Mutations in a minibinder against the HTH-type transcriptional regulator YceK

Target sequence: MNIKQQNKKQVLVPMLKALADETRLDIVRTLRDTPGELSCGDIGERMSIAKSTASYHFRTLREAGLISTRKDIRTKYVSLRRDVFDEYLPGFLDSL

Starting binder: SLSKREEDKKEILAAFEELMKEIQKEIEKAKKKGKKKKLRKAEKELKFLAKIFAPLFLGFAKN

The two are predicted to dock like this:
């Protein structure tokens, strides 16, 4: 209740900033079109970018709440927070 | 629902305007301090928002 009354703009501004990059939009498109999770390495390969570059962009997207990460042994997996897009940016994923 | 979509568009537009103002302030600060790398990054962000990214948000609102 208090968060919704106060701060939708405070949540939206970081989201828009995280999406204000061509590479990060391409990451979101890739995740949108893939069911489930992808490893960070898989996304780097699909997008032909260095793993360290991809990791930087993942951190930016994760800090904005747009993706989730989980680690399984030595592999980091990434998934799209579709619930967050549906709540705060409705229609954005379909229009991307 | 159209009424929910209209409310969401209003909030997104307000956040977009705030972000544009924030980036403009970053540009002025970077110019003052001579921070060329930060200036270039902020100018690219502004261009992307104004030219490429904003039509995605505003275009879905106009369609």

All structures and binding effects described here are computed predictions, not experimental findings.

In trial 1, the complex with the binder bearing L19D/F57M is likely far looser than with the starting design, the initial incumbent. Binder Leu19 lies against target Val13, Leu16 and Lys17, and binder Phe57 against target Leu16. The variant cannot be placed reliably, so its contacts are unknown. A carboxylate may suit this largely nonpolar patch poorly, but either mutation could be responsible.

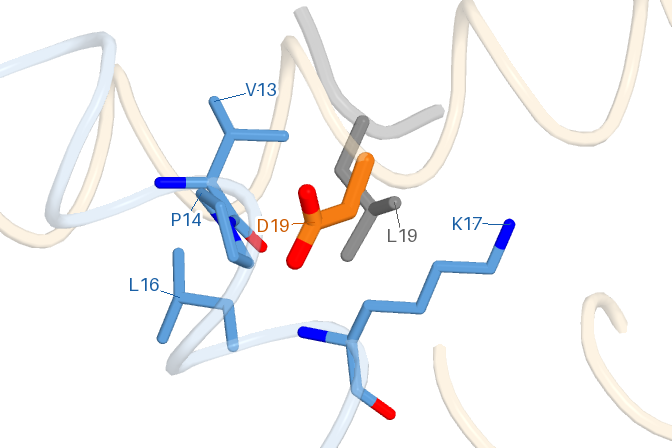
L19D near target Val13, Leu16 and Lys17, with the variant laid onto the earlier pose (old side chain gray, new orange, target residues blue). Each close-up shows one of several predicted models, with close polar atoms joined by dashes; a bond that most other predictions lack is treated as absent in the text.

For L56D/F57W, in trial 2, the model expects binding to hold. On the binder's second helix, Trp57 trades target Leu16 for Leu89, Gly91, Phe92 and Ser95, and hydrogen-bonds to the Pro90 backbone. Binder position 56 loses its marginal contacts, and binder Ile12 leaves target Leu89. Gains and losses may cancel, and the incumbent stays.

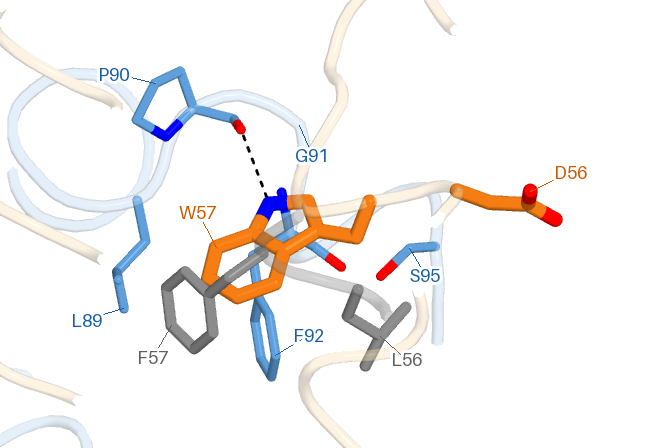
L56D/F57W near target Leu89, Pro90 and Phe92, with the old binder laid onto the new pose.

In trial 3, the binder bearing E26R is predicted to underperform the incumbent. Glu26, on the binder's first helix, forms a salt bridge with target Lys17, whereas Arg26 finds no lasting partner. Placing a positive charge near that lysine is a plausible cause.

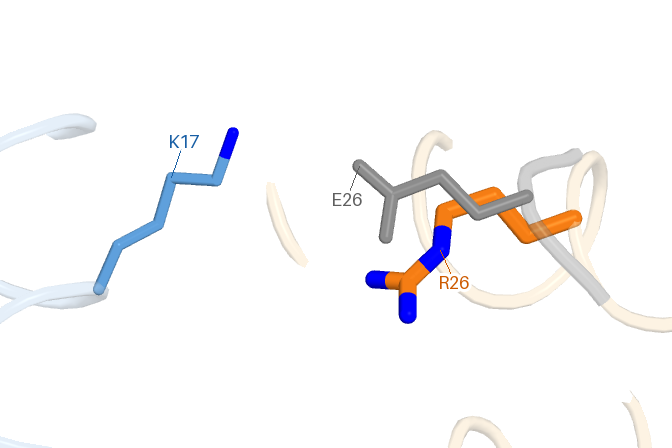
E26R beside target Lys17.

If the binder is given D8Q, as in trial 4, it will likely bind the target better. Asp8, early in the first helix, pairs with target Lys8 and contacts Pro90. Gln8 instead hydrogen-bonds to the backbone of target Glu87, which its longer, neutral side chain may be better suited to approach. The gain comes even though binder Glu26 also loses its salt bridge. This variant becomes the incumbent.

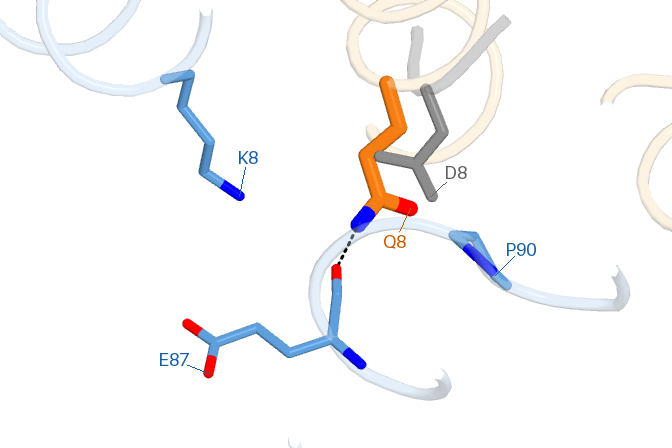
D8Q with target Lys8, Glu87 and Pro90.

Against the target, the E18D/E26M form in trial 5 is predicted to perform worse than the incumbent. Binder Asp18 keeps the salt bridge to target Lys9 but no longer reaches Val13, while Met26 gives up a faint contact with target Lys17. The shorter reach at position 18 may matter, although the mutations are not separated.

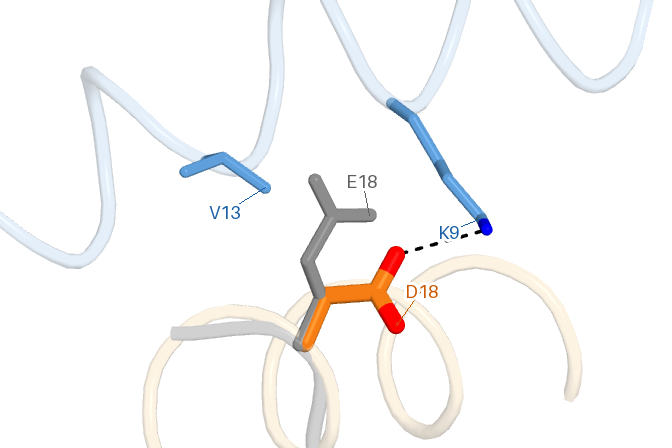
E18D with target Lys9 and Val13.

Given I12V, in trial 6, the model would expect essentially unaltered binding. Binder Val12 rests against target Leu12 and Leu89 just as isoleucine does, suggesting that either branched hydrophobic residue serves here. The incumbent keeps Ile12.

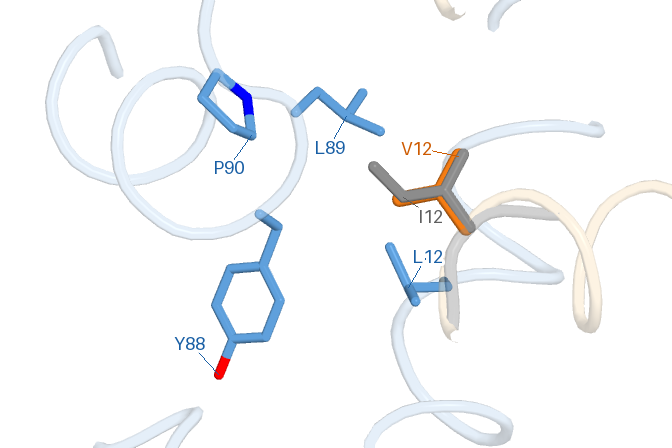
I12V with target Leu12, Tyr88, Leu89 and Pro90.

In trial 7, the complex with the binder bearing L49Y/P55V is likely looser than with the incumbent. Binder Leu49 only grazes target Leu16 and Ala20, whereas Tyr49 lies against Lys17 and Ala20. Binder Val55 retains the proline's contacts with target Phe92, Ser95 and Leu96. Elsewhere, binder Lys51 pairs with target Glu22 but nears the like charge of Arg29, and binder Ile12 and Glu18 lose nonpolar contacts. The bulky tyrosine may be shifting the binder's seating.

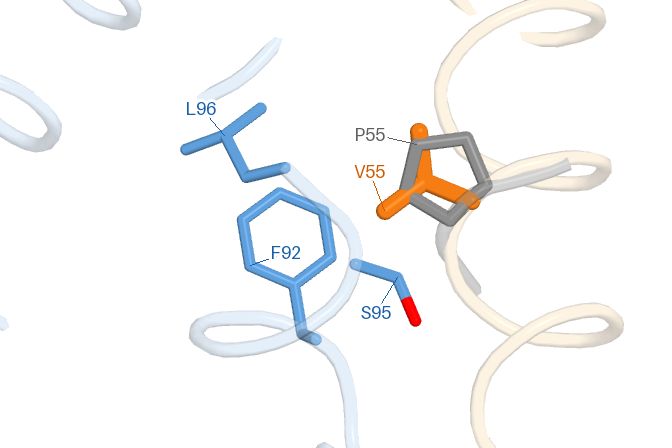
P55V with target Phe92, Ser95 and Leu96.

For A14W/L49M, in trial 8, the model expects binding to fall sharply. Binder Ala14 is at the interface edge near target Lys9, and tryptophan there makes no consistent contact. Binder Met49 only brushes target Ala20. Binder Glu18 loses both its Lys9 salt bridge and its Val13 contact, perhaps disturbed by the large ring one helical turn away.

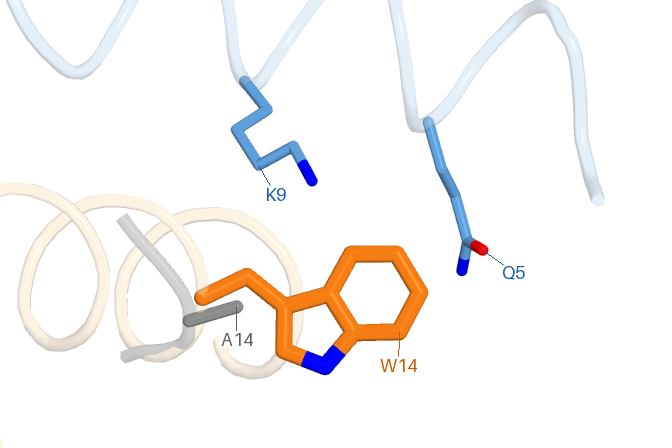
A14W near target Gln5 and Lys9.

In trial 9, the binder bearing K41A/L49V is predicted to underperform the incumbent. Binder position 41 loses a slight contact with target Tyr56, Val49 no longer reaches target Leu16, and binder Leu19 leaves target Val13. Tyrosine, methionine and valine at position 49 all lack the Leu16 contact and all accompany a decline, though each comes with another mutation.

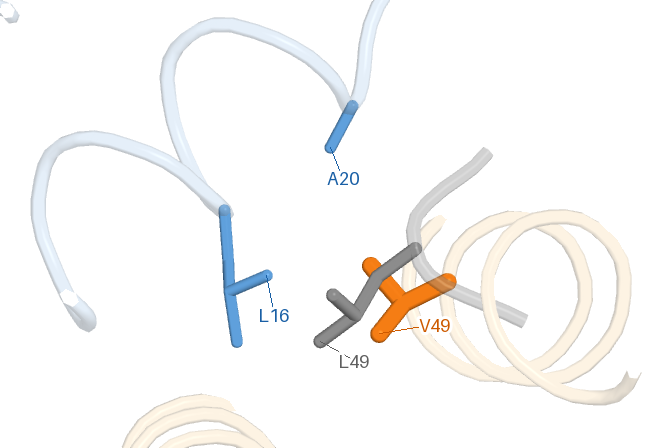
L49V with target Leu16 and Ala20.

If the binder is given F48I/P55D, as in trial 10, it will likely bind the target better. Binder Ile48 meets target Ala20, Asp21 and Glu22, as phenylalanine does. Binder Asp55 withdraws from target Phe92 and Leu96 and only skims Ser95. Binder Leu49 settles against target Leu16, while Ile52 leaves target Leu25. A smaller residue at 48 may seat the second helix better, or removing proline may regularize it. Both mutations are carried forward.

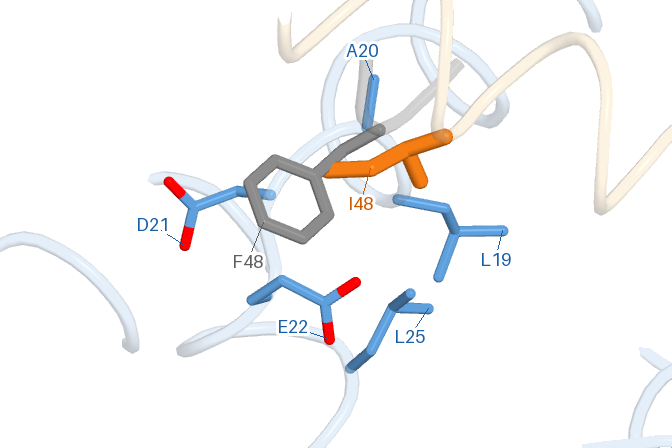
F48I with target Leu19, Ala20, Asp21, Glu22 and Leu25.

Against the target, the A15K form in trial 11 is predicted to perform far worse than the incumbent. Binder Ala15 sits against target Leu12. Lysine adds contact with target Val13, but binder Glu11 loses target Lys8, Ile12 loses target Leu12, and Glu18 loses its salt bridge. A long, charged side chain probably wedges the helices apart where a methyl group fits.

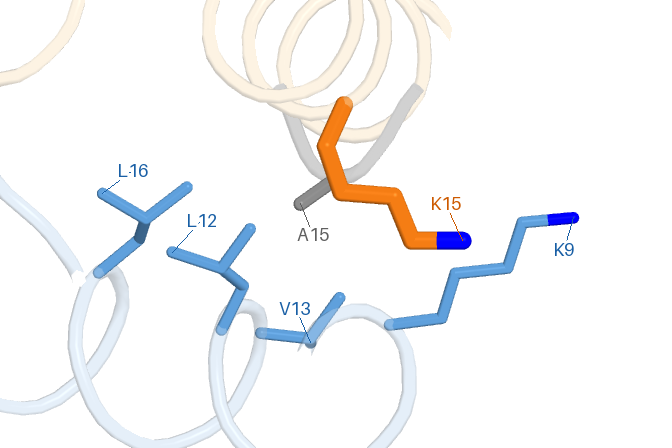
A15K with target Lys9, Leu12, Val13 and Leu16.

Given E11D/E18V, in trial 12, the model would expect largely unaltered binding. Binder Asp11 keeps target Lys8 but drops Gln5. Binder Val18 contacts target Lys9 and Val13 without a salt bridge, which suggests that nonpolar contact can suffice here. Neither mutation is kept.

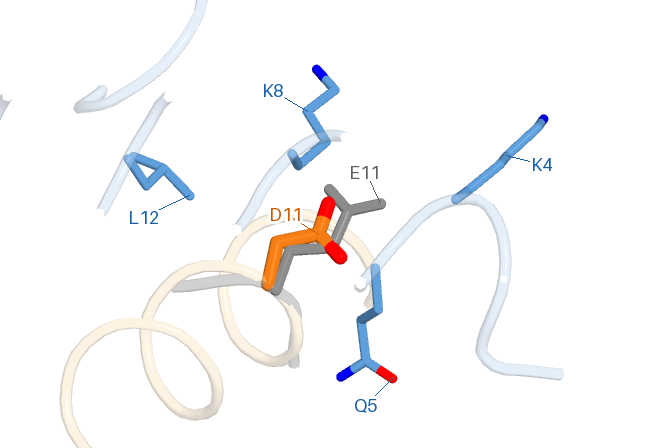
E11D with target Lys4, Gln5, Lys8 and Leu12.

In trial 13, the complex with the binder bearing L19M/D55T is likely much looser than with the incumbent. Binder Met19 keeps the leucine's partners, and Thr55 engages target Phe92 and Ser95. However, binder Phe16 and Leu49 both lose target Leu16, and Glu45 loses target Ala20, although binder Ile52 and Leu56 gain contacts. Poorer coverage of Leu16 may contribute, but the mutated residues' own contacts do not explain so large a decline.

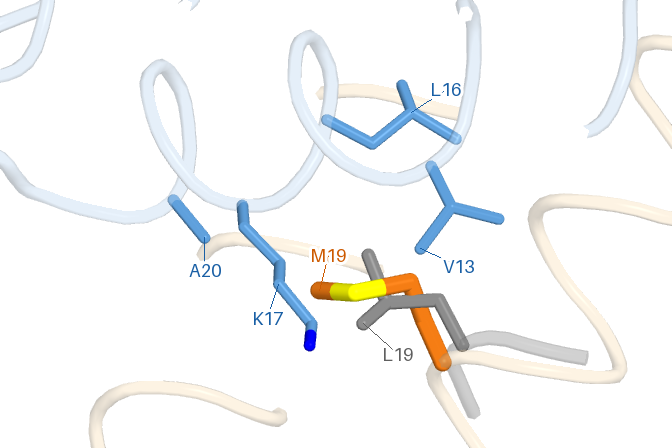
L19M with target Val13, Leu16, Lys17 and Ala20.

For I52L/F60W, in trial 14, the model expects binding to rise. Binder Leu52 keeps target Leu19 and Phe92 and adds Leu25, plausibly because branching farther from the backbone suits this hydrophobic cluster. Binder Phe60 only grazes target Pro90, whereas Trp60, whose ring carries a hydrogen-bond donor, bonds to that residue's backbone. Binder Ile12 and Leu56 also gain contact with target Pro90 and Gly91, respectively. Either mutation may drive the gain, and both enter the incumbent.

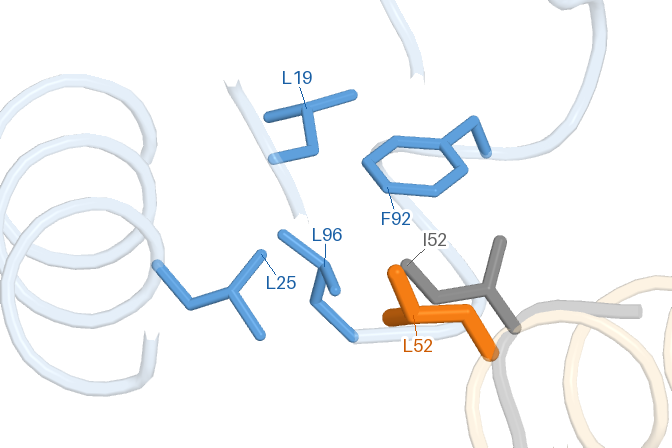
I52L with target Leu19, Leu25, Phe92 and Leu96.

In trial 15, the binder bearing E18Q/L19R is predicted to perform like the incumbent. Binder Gln18 keeps target Val13 without the Lys9 salt bridge. Binder Arg19 keeps Val13 and Lys17 but loses Leu16, and binder Ile12 leaves target Leu12. Arginine's long aliphatic stem may partly substitute for leucine, so position 19 does not strictly exclude charge. The incumbent is unchanged.

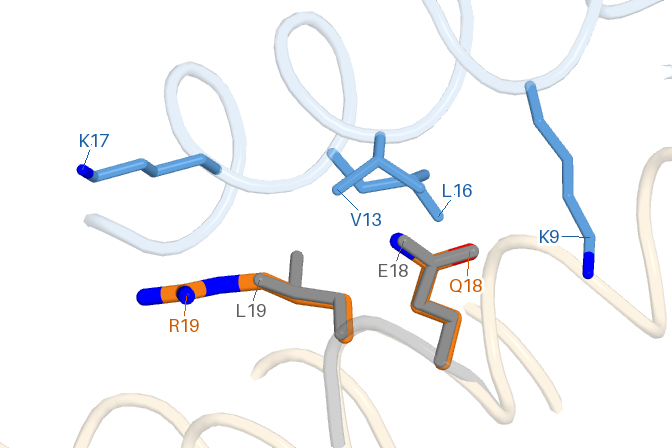
E18Q/L19R with target Lys9, Val13, Leu16 and Lys17.

If the binder is given I48Y/L52Y, as in trial 16, it will likely bind the target far worse. Binder Tyr48 loses target Asp21 and Glu22 and scarcely meets Ala20. Binder Tyr52 keeps target Leu25 but loses Leu19 and Phe92. Two bulky, hydroxyl-bearing rings a turn apart probably cannot settle where the aliphatic residues fit.

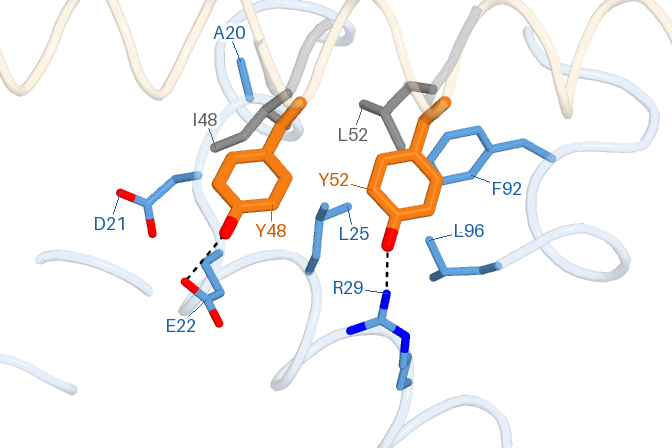
I48Y/L52Y near target Ala20, Asp21, Glu22, Leu25 and Phe92.

Against the target, the E11D/L56I form in trial 17 is predicted to perform worse than the incumbent. Binder Asp11 still contacts target Lys8, while Ile56 keeps target Phe92 but loses Gly91. Binder Gln8 and Ile12 leave target Pro90, and the Trp60 hydrogen bond disappears. Because E11D is tolerated in trial 12, L56I is the likelier cause, perhaps by unsettling the contacts around Pro90.

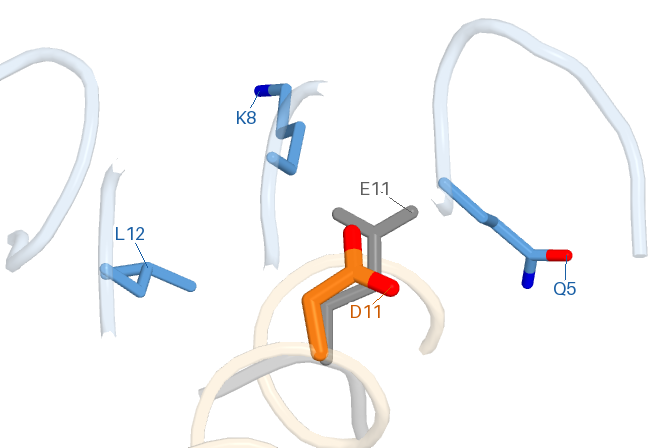
E11D with target Gln5, Lys8 and Leu12.

Given E18K/E45M, in trial 18, the model would expect binding that is about the same. Binder Lys18 loses the salt bridge to target Lys9 but keeps Val13, and binder Met45 meets target Ala20 as glutamate does. Neither negative charge appears essential, and the incumbent stands.

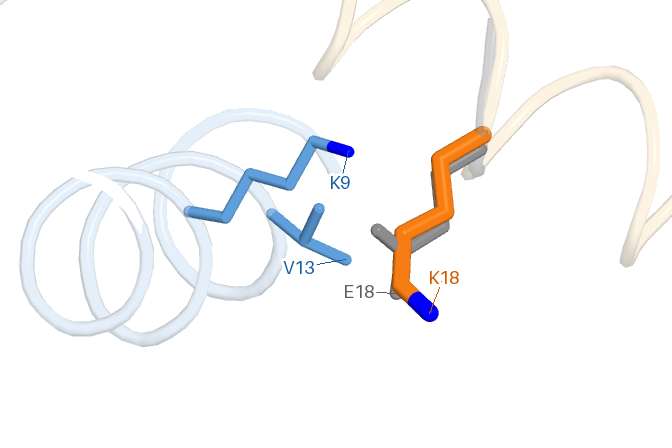
E18K with target Lys9 and Val13.

The best design comes from trial 14 and carries D8Q/F48I/I52L/P55D/F60W. It has a confidently modelled interface and is predicted to bind far better than the starting binder.

Final binder: SLSKREEQKKEILAAFEELMKEIQKEIEKAKKKGKKKKLRKAEKELKILAKLFADLFLGWAKN

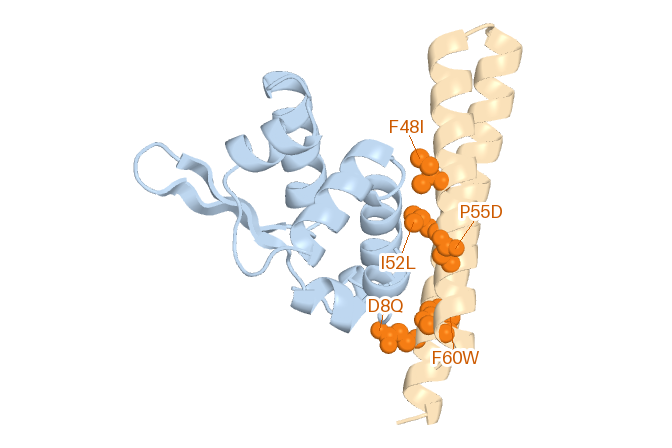
The final complex, with the target pale blue, the binder pale orange and side chains that differ from the start as orange spheres.

For this target, the predictions favor close nonpolar packing, supplemented by hydrogen bonds to its backbone. On the binder's first helix, they favor glutamine at 8 to reach target Glu87, isoleucine or valine at 12, and a small alanine at 15 against target Leu12. Leucine at 19 and phenylalanine at 16 cover target Leu16, although arginine is tolerated at 19 alongside E18Q. At 18, reaching target Val13 appears to matter more than charge.

On the second helix, the favored set is Ile48 and Leu49 around target Ala20, Leu52 against target Leu19, Leu25 and Phe92, Leu56 beside target Gly91, and Trp60 bonding to the Pro90 backbone, with Asp55 making little contact. Most of these preferences rest on paired mutations. The predictions argue most directly against lysine at binder position 15 and arginine at 26, and more tentatively against tryptophan at 14, aspartate or methionine at 19, tyrosines at 48 and 52, isoleucine at 56, and replacing Leu49.